# Mutating a nanobody against a bacterial UPF0033 domain

Target, a bacterial UPF0033 domain-containing protein: MAKTQDTAALSIRQVKAFLDITDVTCPLTFVKAQAALEELEAGQVLEIRLSEGEPIQNVPHSLKDEGHKILEASLNKDGTFTLFVAKNGL

Starting nanobody (VHH): EVQLVESGGGLVQPGGSLRLSCAASDYTFSKANMGWYRQAPGKGREFVAAISIIGDINYADSVKGRFTISRDNSKNTVYLQMNSLRAEDTAVYYCAASLRMSEPFDYWGQGTQVTVSS

Here is the predicted structure of the unmutated complex.
Amino acid sequence: MAKTQDTAALSIRQVKAFLDITDVTCPLTFVKAQAALEELEAGQVLEIRLSEGEPIQNVPHSLKDEGHKILEASLNKDGTFTLFVAKNGL
Amino acid sequence: EVQLVESGGGLVQPGGSLRLSCAASDYTFSKANMGWYRQAPGKGREFVAAISIIGDINYADSVKGRFTISRDNSKNTVYLQMNSLRAEDTAVYYCAASLRMSEPFDYWGQGTQVTVSS
């Protein structure tokens, strides 16, 4: 039977790398995310921790524009955000 | 726990406008997945609009072009601007939230009444 897991939770088990960019500002946030994704193979998942404000507003859109897929986004208790991003193999 | 409080409801004539506000008790919660639902008497609760954590916006077909969802990053508040109101928009409007994009809305306000009277 289905547990409390969903499709995003199942994909998140395959996280290959983690990137914390809460200490930088745009556009360096996107540059670092893109560099981290370049080290992955198509379909592999990067977990990213982001600050509120411009990072959470801009990084997901920029990554989608590059063809990557946002599998999940969540708001953490400390006000930061967690993204799970699948590298696009196109 | 998070408390969501709607305001801005009232009585308005057809063709009029109202702006609903949803204030969250937790400073960061308005940056979650936020949505508006409505329930008319004798009907089920119906989706109106939502804005996701990553800024994606969706509207019910019945309100597209008339309603606009937005949020103010600095005020922990989500808005629903309702223009060109019709009698069929009469309902209790609820603010809703969730912390993860993949999860259904888990947090609900008490609702604010909107009445469009001809």

The site spanned a helical surface of the target (Ile56, Gln57, Pro60, His61, Lys64), neighbouring strands (Ile70 through Leu75, Gly79, Phe81, Leu83) and the loop residue Glu52. The binder's CDR1 lay by Glu52, Gly79 and Phe81, CDR2 bridged helix and strands, and CDR3 ran along Glu72 to Leu75.

All structures here were generated by a model, and all binding effects were computed from them rather than measured. Numbering is sequential along each chain, not by an antibody scheme. Every mutation was made in the binder, on the running best.

## Round 1

With isoleucine 53 to threonine, aspartate 56 to tyrosine and serine 102 to lysine, the binder was predicted to be much looser than the starting design. The variant could not be placed reliably. Binder Ile53 had rested against target Ile56, Ala73, Ser74 and Phe81, binder Asp56 had formed a salt bridge with target Lys64, and Ser102 had hydrogen-bonded to target Glu72. Putting a polar group on a greasy patch while removing a charge pair could explain the loss.

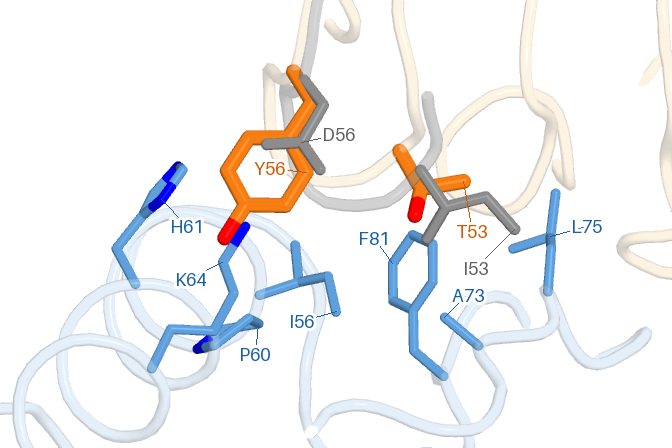
Tyr56 and Thr53 overlaid on the earlier pose near target Ile56, Lys64 and Phe81, with old side chains gray, new ones orange and target residues blue. Each close-up shows one of several predicted models, with close polar atoms joined by dashes; the discussion ignores those that don't recur across predictions.

## Round 2

Lysine 31 to tyrosine, arginine 100 to tyrosine and aspartate 106 to lysine made a strongly affinity-reducing combination in the model. No dependable complex emerged. Lys31 had touched target Phe81 and paired with Glu52, a salt bridge tyrosine cannot make. Arg100 had leaned on target Ser74, while Asp106 had no lasting contact.

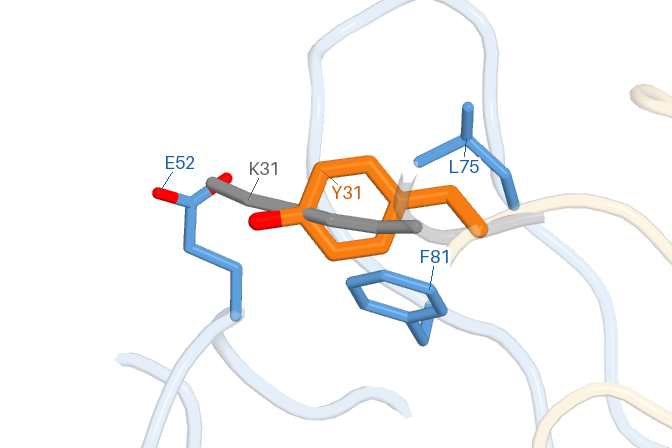
Lysine 31 to tyrosine beside target Glu52, Leu75 and Phe81.

## Round 3

The predicted effect on affinity of tyrosine 27 to isoleucine and isoleucine 53 to threonine was severely detrimental. The binding mode again became uncertain. Tyr27 had only brushed target Glu52, so I suspect Thr53, which brought a hydroxyl to the largely nonpolar surface around target Ile56 and Phe81.

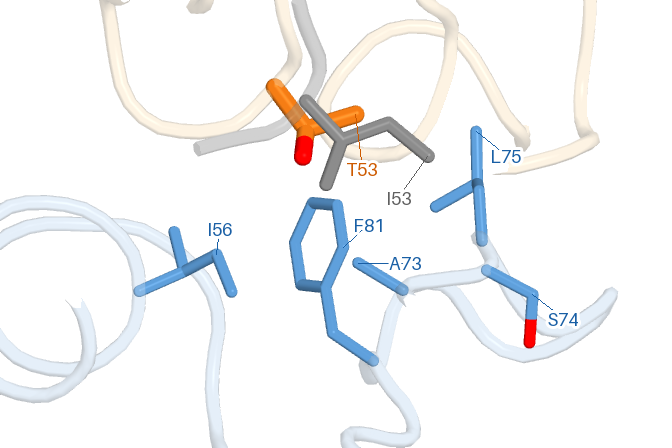
Isoleucine 53 to threonine overlaid on the earlier pose, by target Ile56, Ala73 and Phe81.

## Round 4

Given alanine 32 to glycine, methionine 101 to proline and serine 102 to aspartate, the model expected greatly diminished binding. It found no convincing placement. Ala32 had merely grazed target Leu75, but Met101 had paired backbone to backbone with target Ala73 and bonded to Glu72. Proline lacks the amide hydrogen that strand pairing relies on, and Asp102 would put a negative charge near target Glu72.

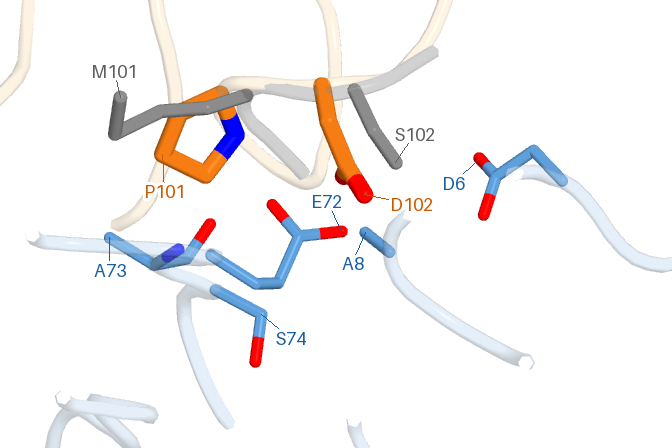
Pro101 and Asp102 overlaid on the earlier pose, along target Glu72, Ala73 and Ser74.

## Round 5

I'd call methionine 101 to isoleucine with serine 102 to arginine a big loser for predicted binding. Both old residues had hydrogen-bonded to target Glu72, and Met101 also lay against Ala73. Arginine might seem a natural partner for that glutamate, but no trustworthy pose formed. Isoleucine's branch near the backbone may have fitted poorly.

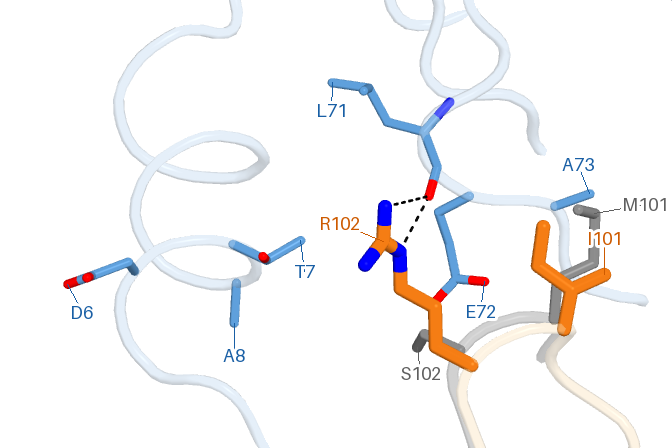
Arg102 and Ile101 near target Leu71, Glu72 and Ala73.

## Round 6

With lysine 31 to arginine, arginine 100 to lysine and serine 102 to phenylalanine, the binder was predicted to be tighter than the running best. Arg31 kept the salt bridge to target Glu52 and the contact with Phe81. Lys100 reached target Glu72 as well as Ser74. Phe102 gave up serine's side-chain hydrogen bond but kept the backbone one to Glu72, and settled against target Leu71 and Glu72, plausibly burying more surface.

Elsewhere, binder Ile54 and Asp56 gained contacts with target His61, while binder Glu103 came close to the like-charged target Glu72. All three mutations were carried forward, and the credit is shared.

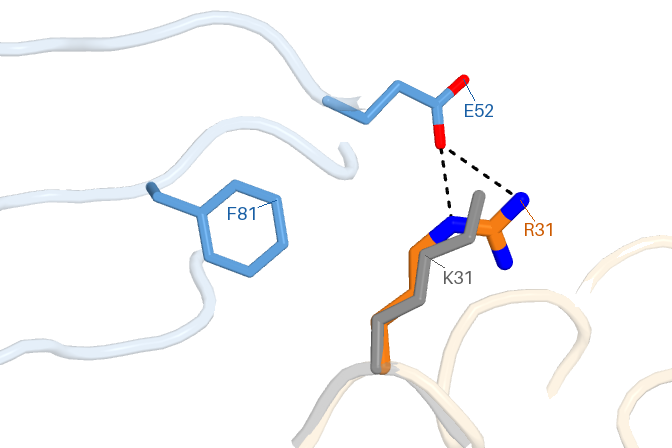
Lysine 31 to arginine beside target Glu52 and Phe81.

## Round 7

Arginine 31 to lysine, alanine 32 to leucine and isoleucine 53 to valine were computed to be sharply affinity-reducing. The model could not settle on a complex. Lys31 had already paired with target Glu52 in the starting design, which points toward the other two. Leu32 may have been too bulky beside target Leu75, or Val53 too short to fill the space by Ile56 and Phe81.

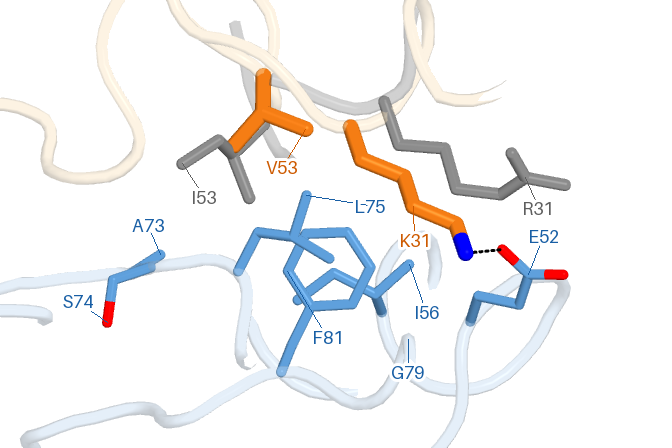
Lys31 and Val53 near target Glu52, Ile56 and Phe81.

## Round 8

For leucine 99 to asparagine and glutamate 103 to glycine, the modelled effect on affinity was beneficial. Asn99 lost leucine's side-chain contact with target Leu75 but preserved the backbone hydrogen bond to it. Gly103 made no steady contact, but the acid near target Glu72 was gone. Relief of that repulsion is the simplest reading, though neither mutation was tried alone. Both were kept.

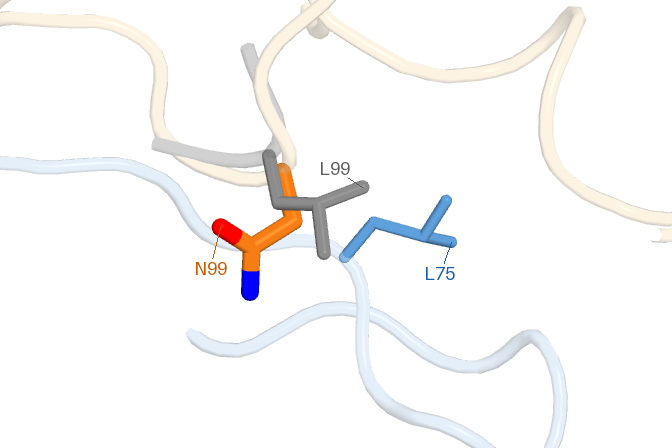
Leucine 99 to asparagine beside target Leu75.

## Round 9

Given isoleucine 53 to alanine and aspartate 56 to serine, the model expected far weaker binding. The pose was unreliable. Alanine would leave most of Ile53's seat on target Ile56, Ala73, Ser74 and Phe81 empty. Serine could not replace Asp56's salt bridge to target Lys64, and might not reach His61.

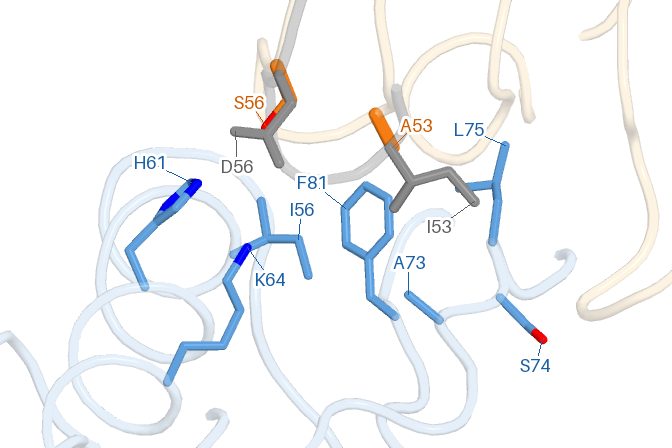
Ala53 and Ser56 overlaid on the earlier pose, near target Ile56, His61, Lys64 and Phe81.

## Round 10

I'd call arginine 31 to threonine with isoleucine 54 to leucine a heavy loser in predicted affinity. No clear binding mode survived. Threonine removed the positive charge that met target Glu52. Ile54 had nestled against target Ile56, Pro60 and His61, and leucine, though equally greasy, branches differently and may have suited that surface less well.

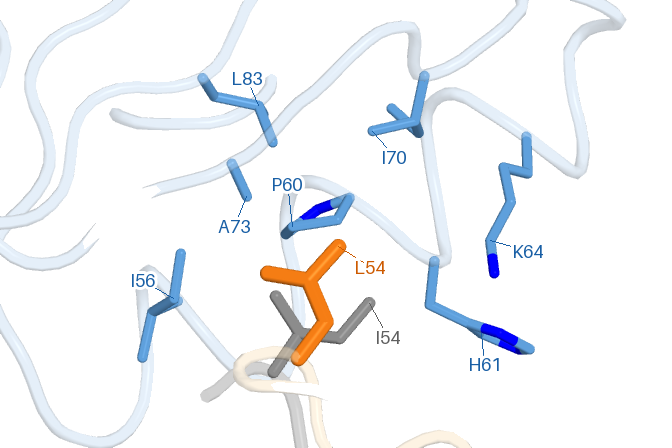
Isoleucine 54 to leucine among target Ile56, Pro60, His61 and Ile70.

## Round 11

With arginine 31 to phenylalanine and methionine 101 to phenylalanine, the binder was predicted to be far looser than the running best. It could not be positioned with confidence. Phe31 cannot form a salt bridge with target Glu52, and a rigid ring may have crowded the spot where flexible Met101 lay against target Ala73.

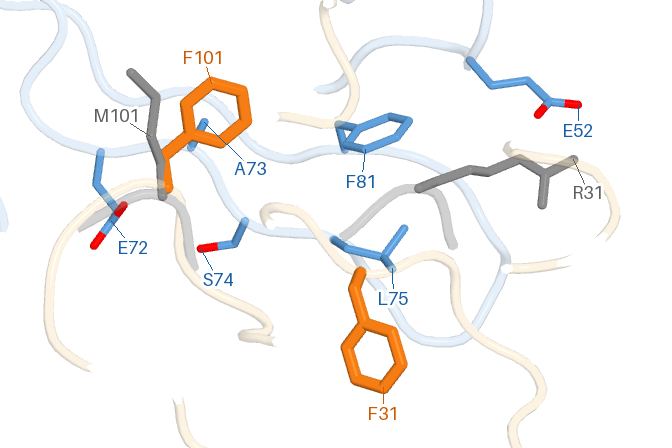
Phe101 and Phe31 overlaid on the earlier pose, near target Glu52, Glu72, Ala73 and Phe81.

## Round 12

The variant carrying phenylalanine 29 to isoleucine and methionine 101 to tryptophan showed a large computed reduction in affinity. Its placement was also uncertain. Phe29 had only skimmed target Leu75, although it may have supported its own loop. Tryptophan's bulk could have disturbed the backbone bonds that Met101 made to target Glu72 and Ala73.

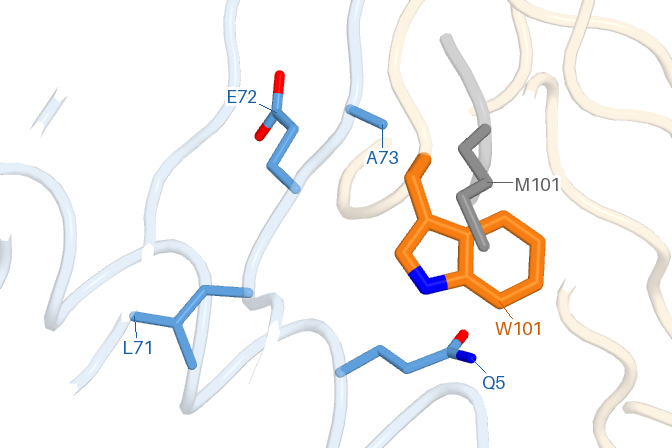
Methionine 101 to tryptophan by target Leu71, Glu72 and Ala73.

## Round 13

The expected effect on affinity of arginine 31 to tyrosine and phenylalanine 102 to leucine was detrimental. Tyr31 touched target Glu52, Gly53, Ile56, Gln57 and Phe81 and hydrogen-bonded to Gln57, but the salt bridge was gone. Leu102 held on to target Glu72 and lost Leu71.

Binder Ile54 and Asp56 lost contacts with target His61, and Lys100 left Glu72, while Ile54 picked up target Ile70 and Met101 leaned on Glu72. The new contacts apparently did not make up for those surrendered.

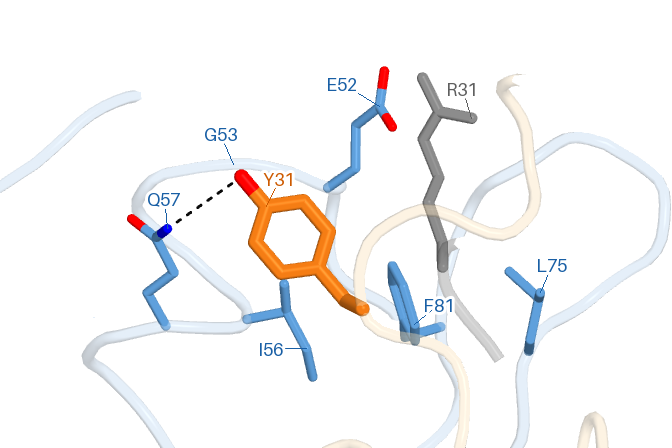
Arginine 31 to tyrosine near target Glu52, Ile56, Gln57 and Phe81.

## Round 14

Given lysine 100 to arginine, methionine 101 to leucine and phenylalanine 102 to serine, the model expected binding to fall steeply. Arg100 only skirted target Glu72 to Ser74, where Lys100 had sat against Glu72. Leu101 kept the backbone bonds and touched target Glu72 and Ala73. Ser102 regained its hydrogen bond to Glu72 but lost Leu71, and binder Ile54 slipped off target His61. Undoing two of round 6's mutations probably contributed, though Leu101 may share the blame.

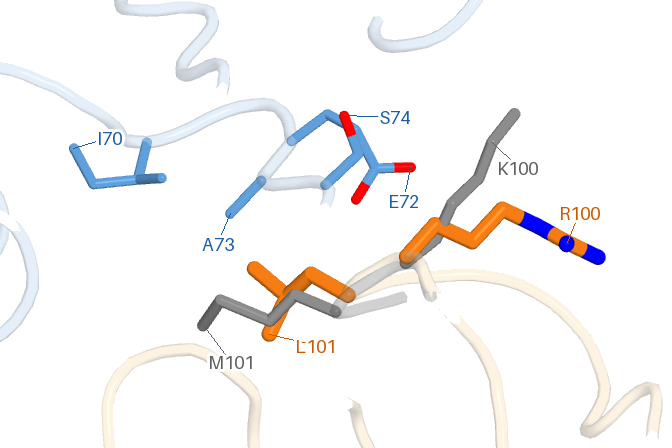
Leu101 and Arg100 along target Glu72, Ala73 and Ser74.

## Round 15

I'd call phenylalanine 29 to tryptophan with aspartate 106 to glutamine a winner for predicted binding. The larger Trp29 rested properly against target Leu75, which Phe29 had hardly reached, although binder Arg31 lost its contact with target Phe81. Position 106 had no steady contact before or after. Added nonpolar burial is a plausible cause, but removing the negative charge may also have helped. Both mutations joined the running best.

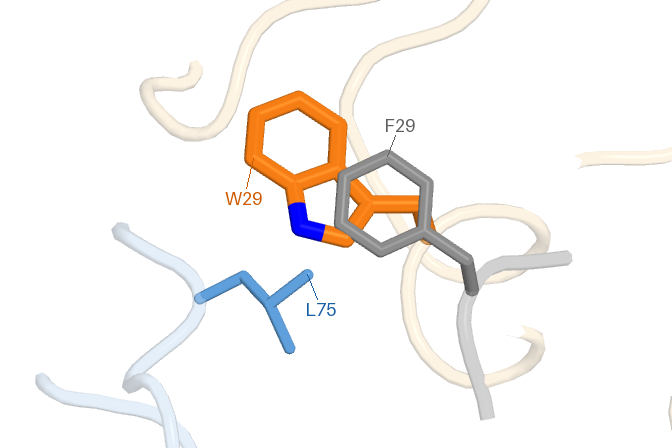
Phenylalanine 29 to tryptophan beside target Leu75.

## Round 16

With isoleucine 54 to threonine and lysine 100 to leucine, the binder was predicted to be much looser than the running best. Thr54 still touched target Pro60, but lost both Ile54's side-chain contact with His61 and its backbone hydrogen bond there. Leu100 lay against target Glu72 and Ser74, without a positive charge to complement the glutamate. Either could have been costly.

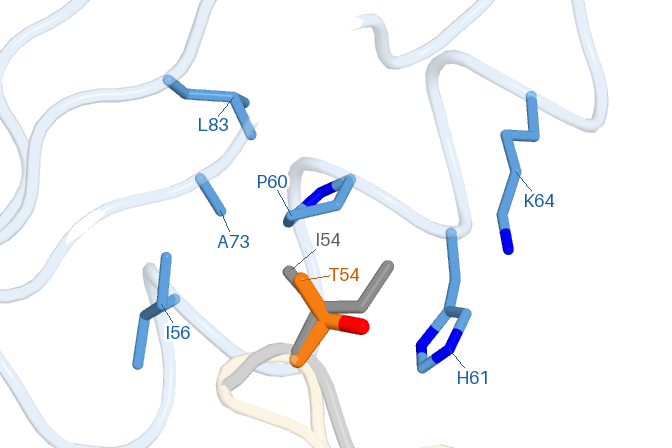
Isoleucine 54 to threonine near target Pro60, His61 and Lys64.

## Round 17

In the modelled complex, alanine 32 to threonine with methionine 101 to leucine was a strongly affinity-reducing change. Thr32 made firmer contact with target Leu75, and Leu101 kept methionine's interactions with target Glu72 and Ala73. The contacts do not explain this drop.

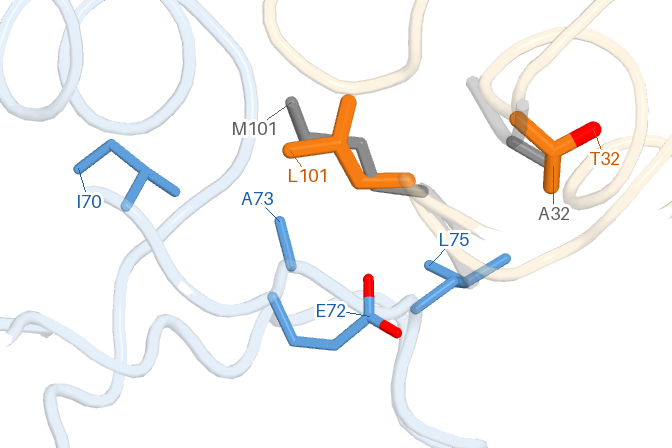
Leu101 and Thr32 near target Glu72, Ala73 and Leu75.

## The final design and what the target wants

The overall best came from round 15. It carried Trp29, Arg31, Asn99, Lys100, Phe102, Gly103 and Gln106, had a confidently modelled interface, and was predicted to bind far better than the start.

Final sequence: EVQLVESGGGLVQPGGSLRLSCAASDYTWSRANMGWYRQAPGKGREFVAAISIIGDINYADSVKGRFTISRDNSKNTVYLQMNSLRAEDTAVYYCAASNKMFGPFQYWGQGTQVTVSS

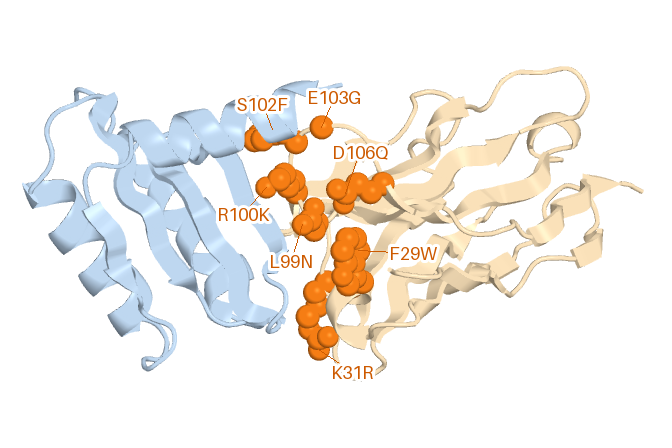
The final complex, with the target pale blue, the binder pale orange and side chains that differ from the start as orange spheres.

Since mutations always came in groups, the preference at each position is an inference. In CDR2, the predictions favor isoleucine at 53 against target Ile56, Ala73 and Phe81, isoleucine at 54 against Pro60 and His61, and aspartate at 56 facing His61 and Lys64. In CDR1, they favor a large aromatic at 29 by target Leu75 and a long, positive side chain at 31 for Glu52, with Thr28 left against Gly79.

In CDR3, they favor intact backbone bonds from binder 99, 101 and 102 to target Leu75, Ala73 and Glu72. Lysine at 100, unbranched methionine at 101 and an aromatic at 102 that reaches target Leu71 were the preferred side chains.

The predictions argue against shrinking binder Ile53, making Ile53 or Ile54 polar, dropping either salt bridge, or placing acids near target Glu72. Every variant that replaced binder Ala32 or Met101 also fared much worse in the model, even when the contacts looked preserved.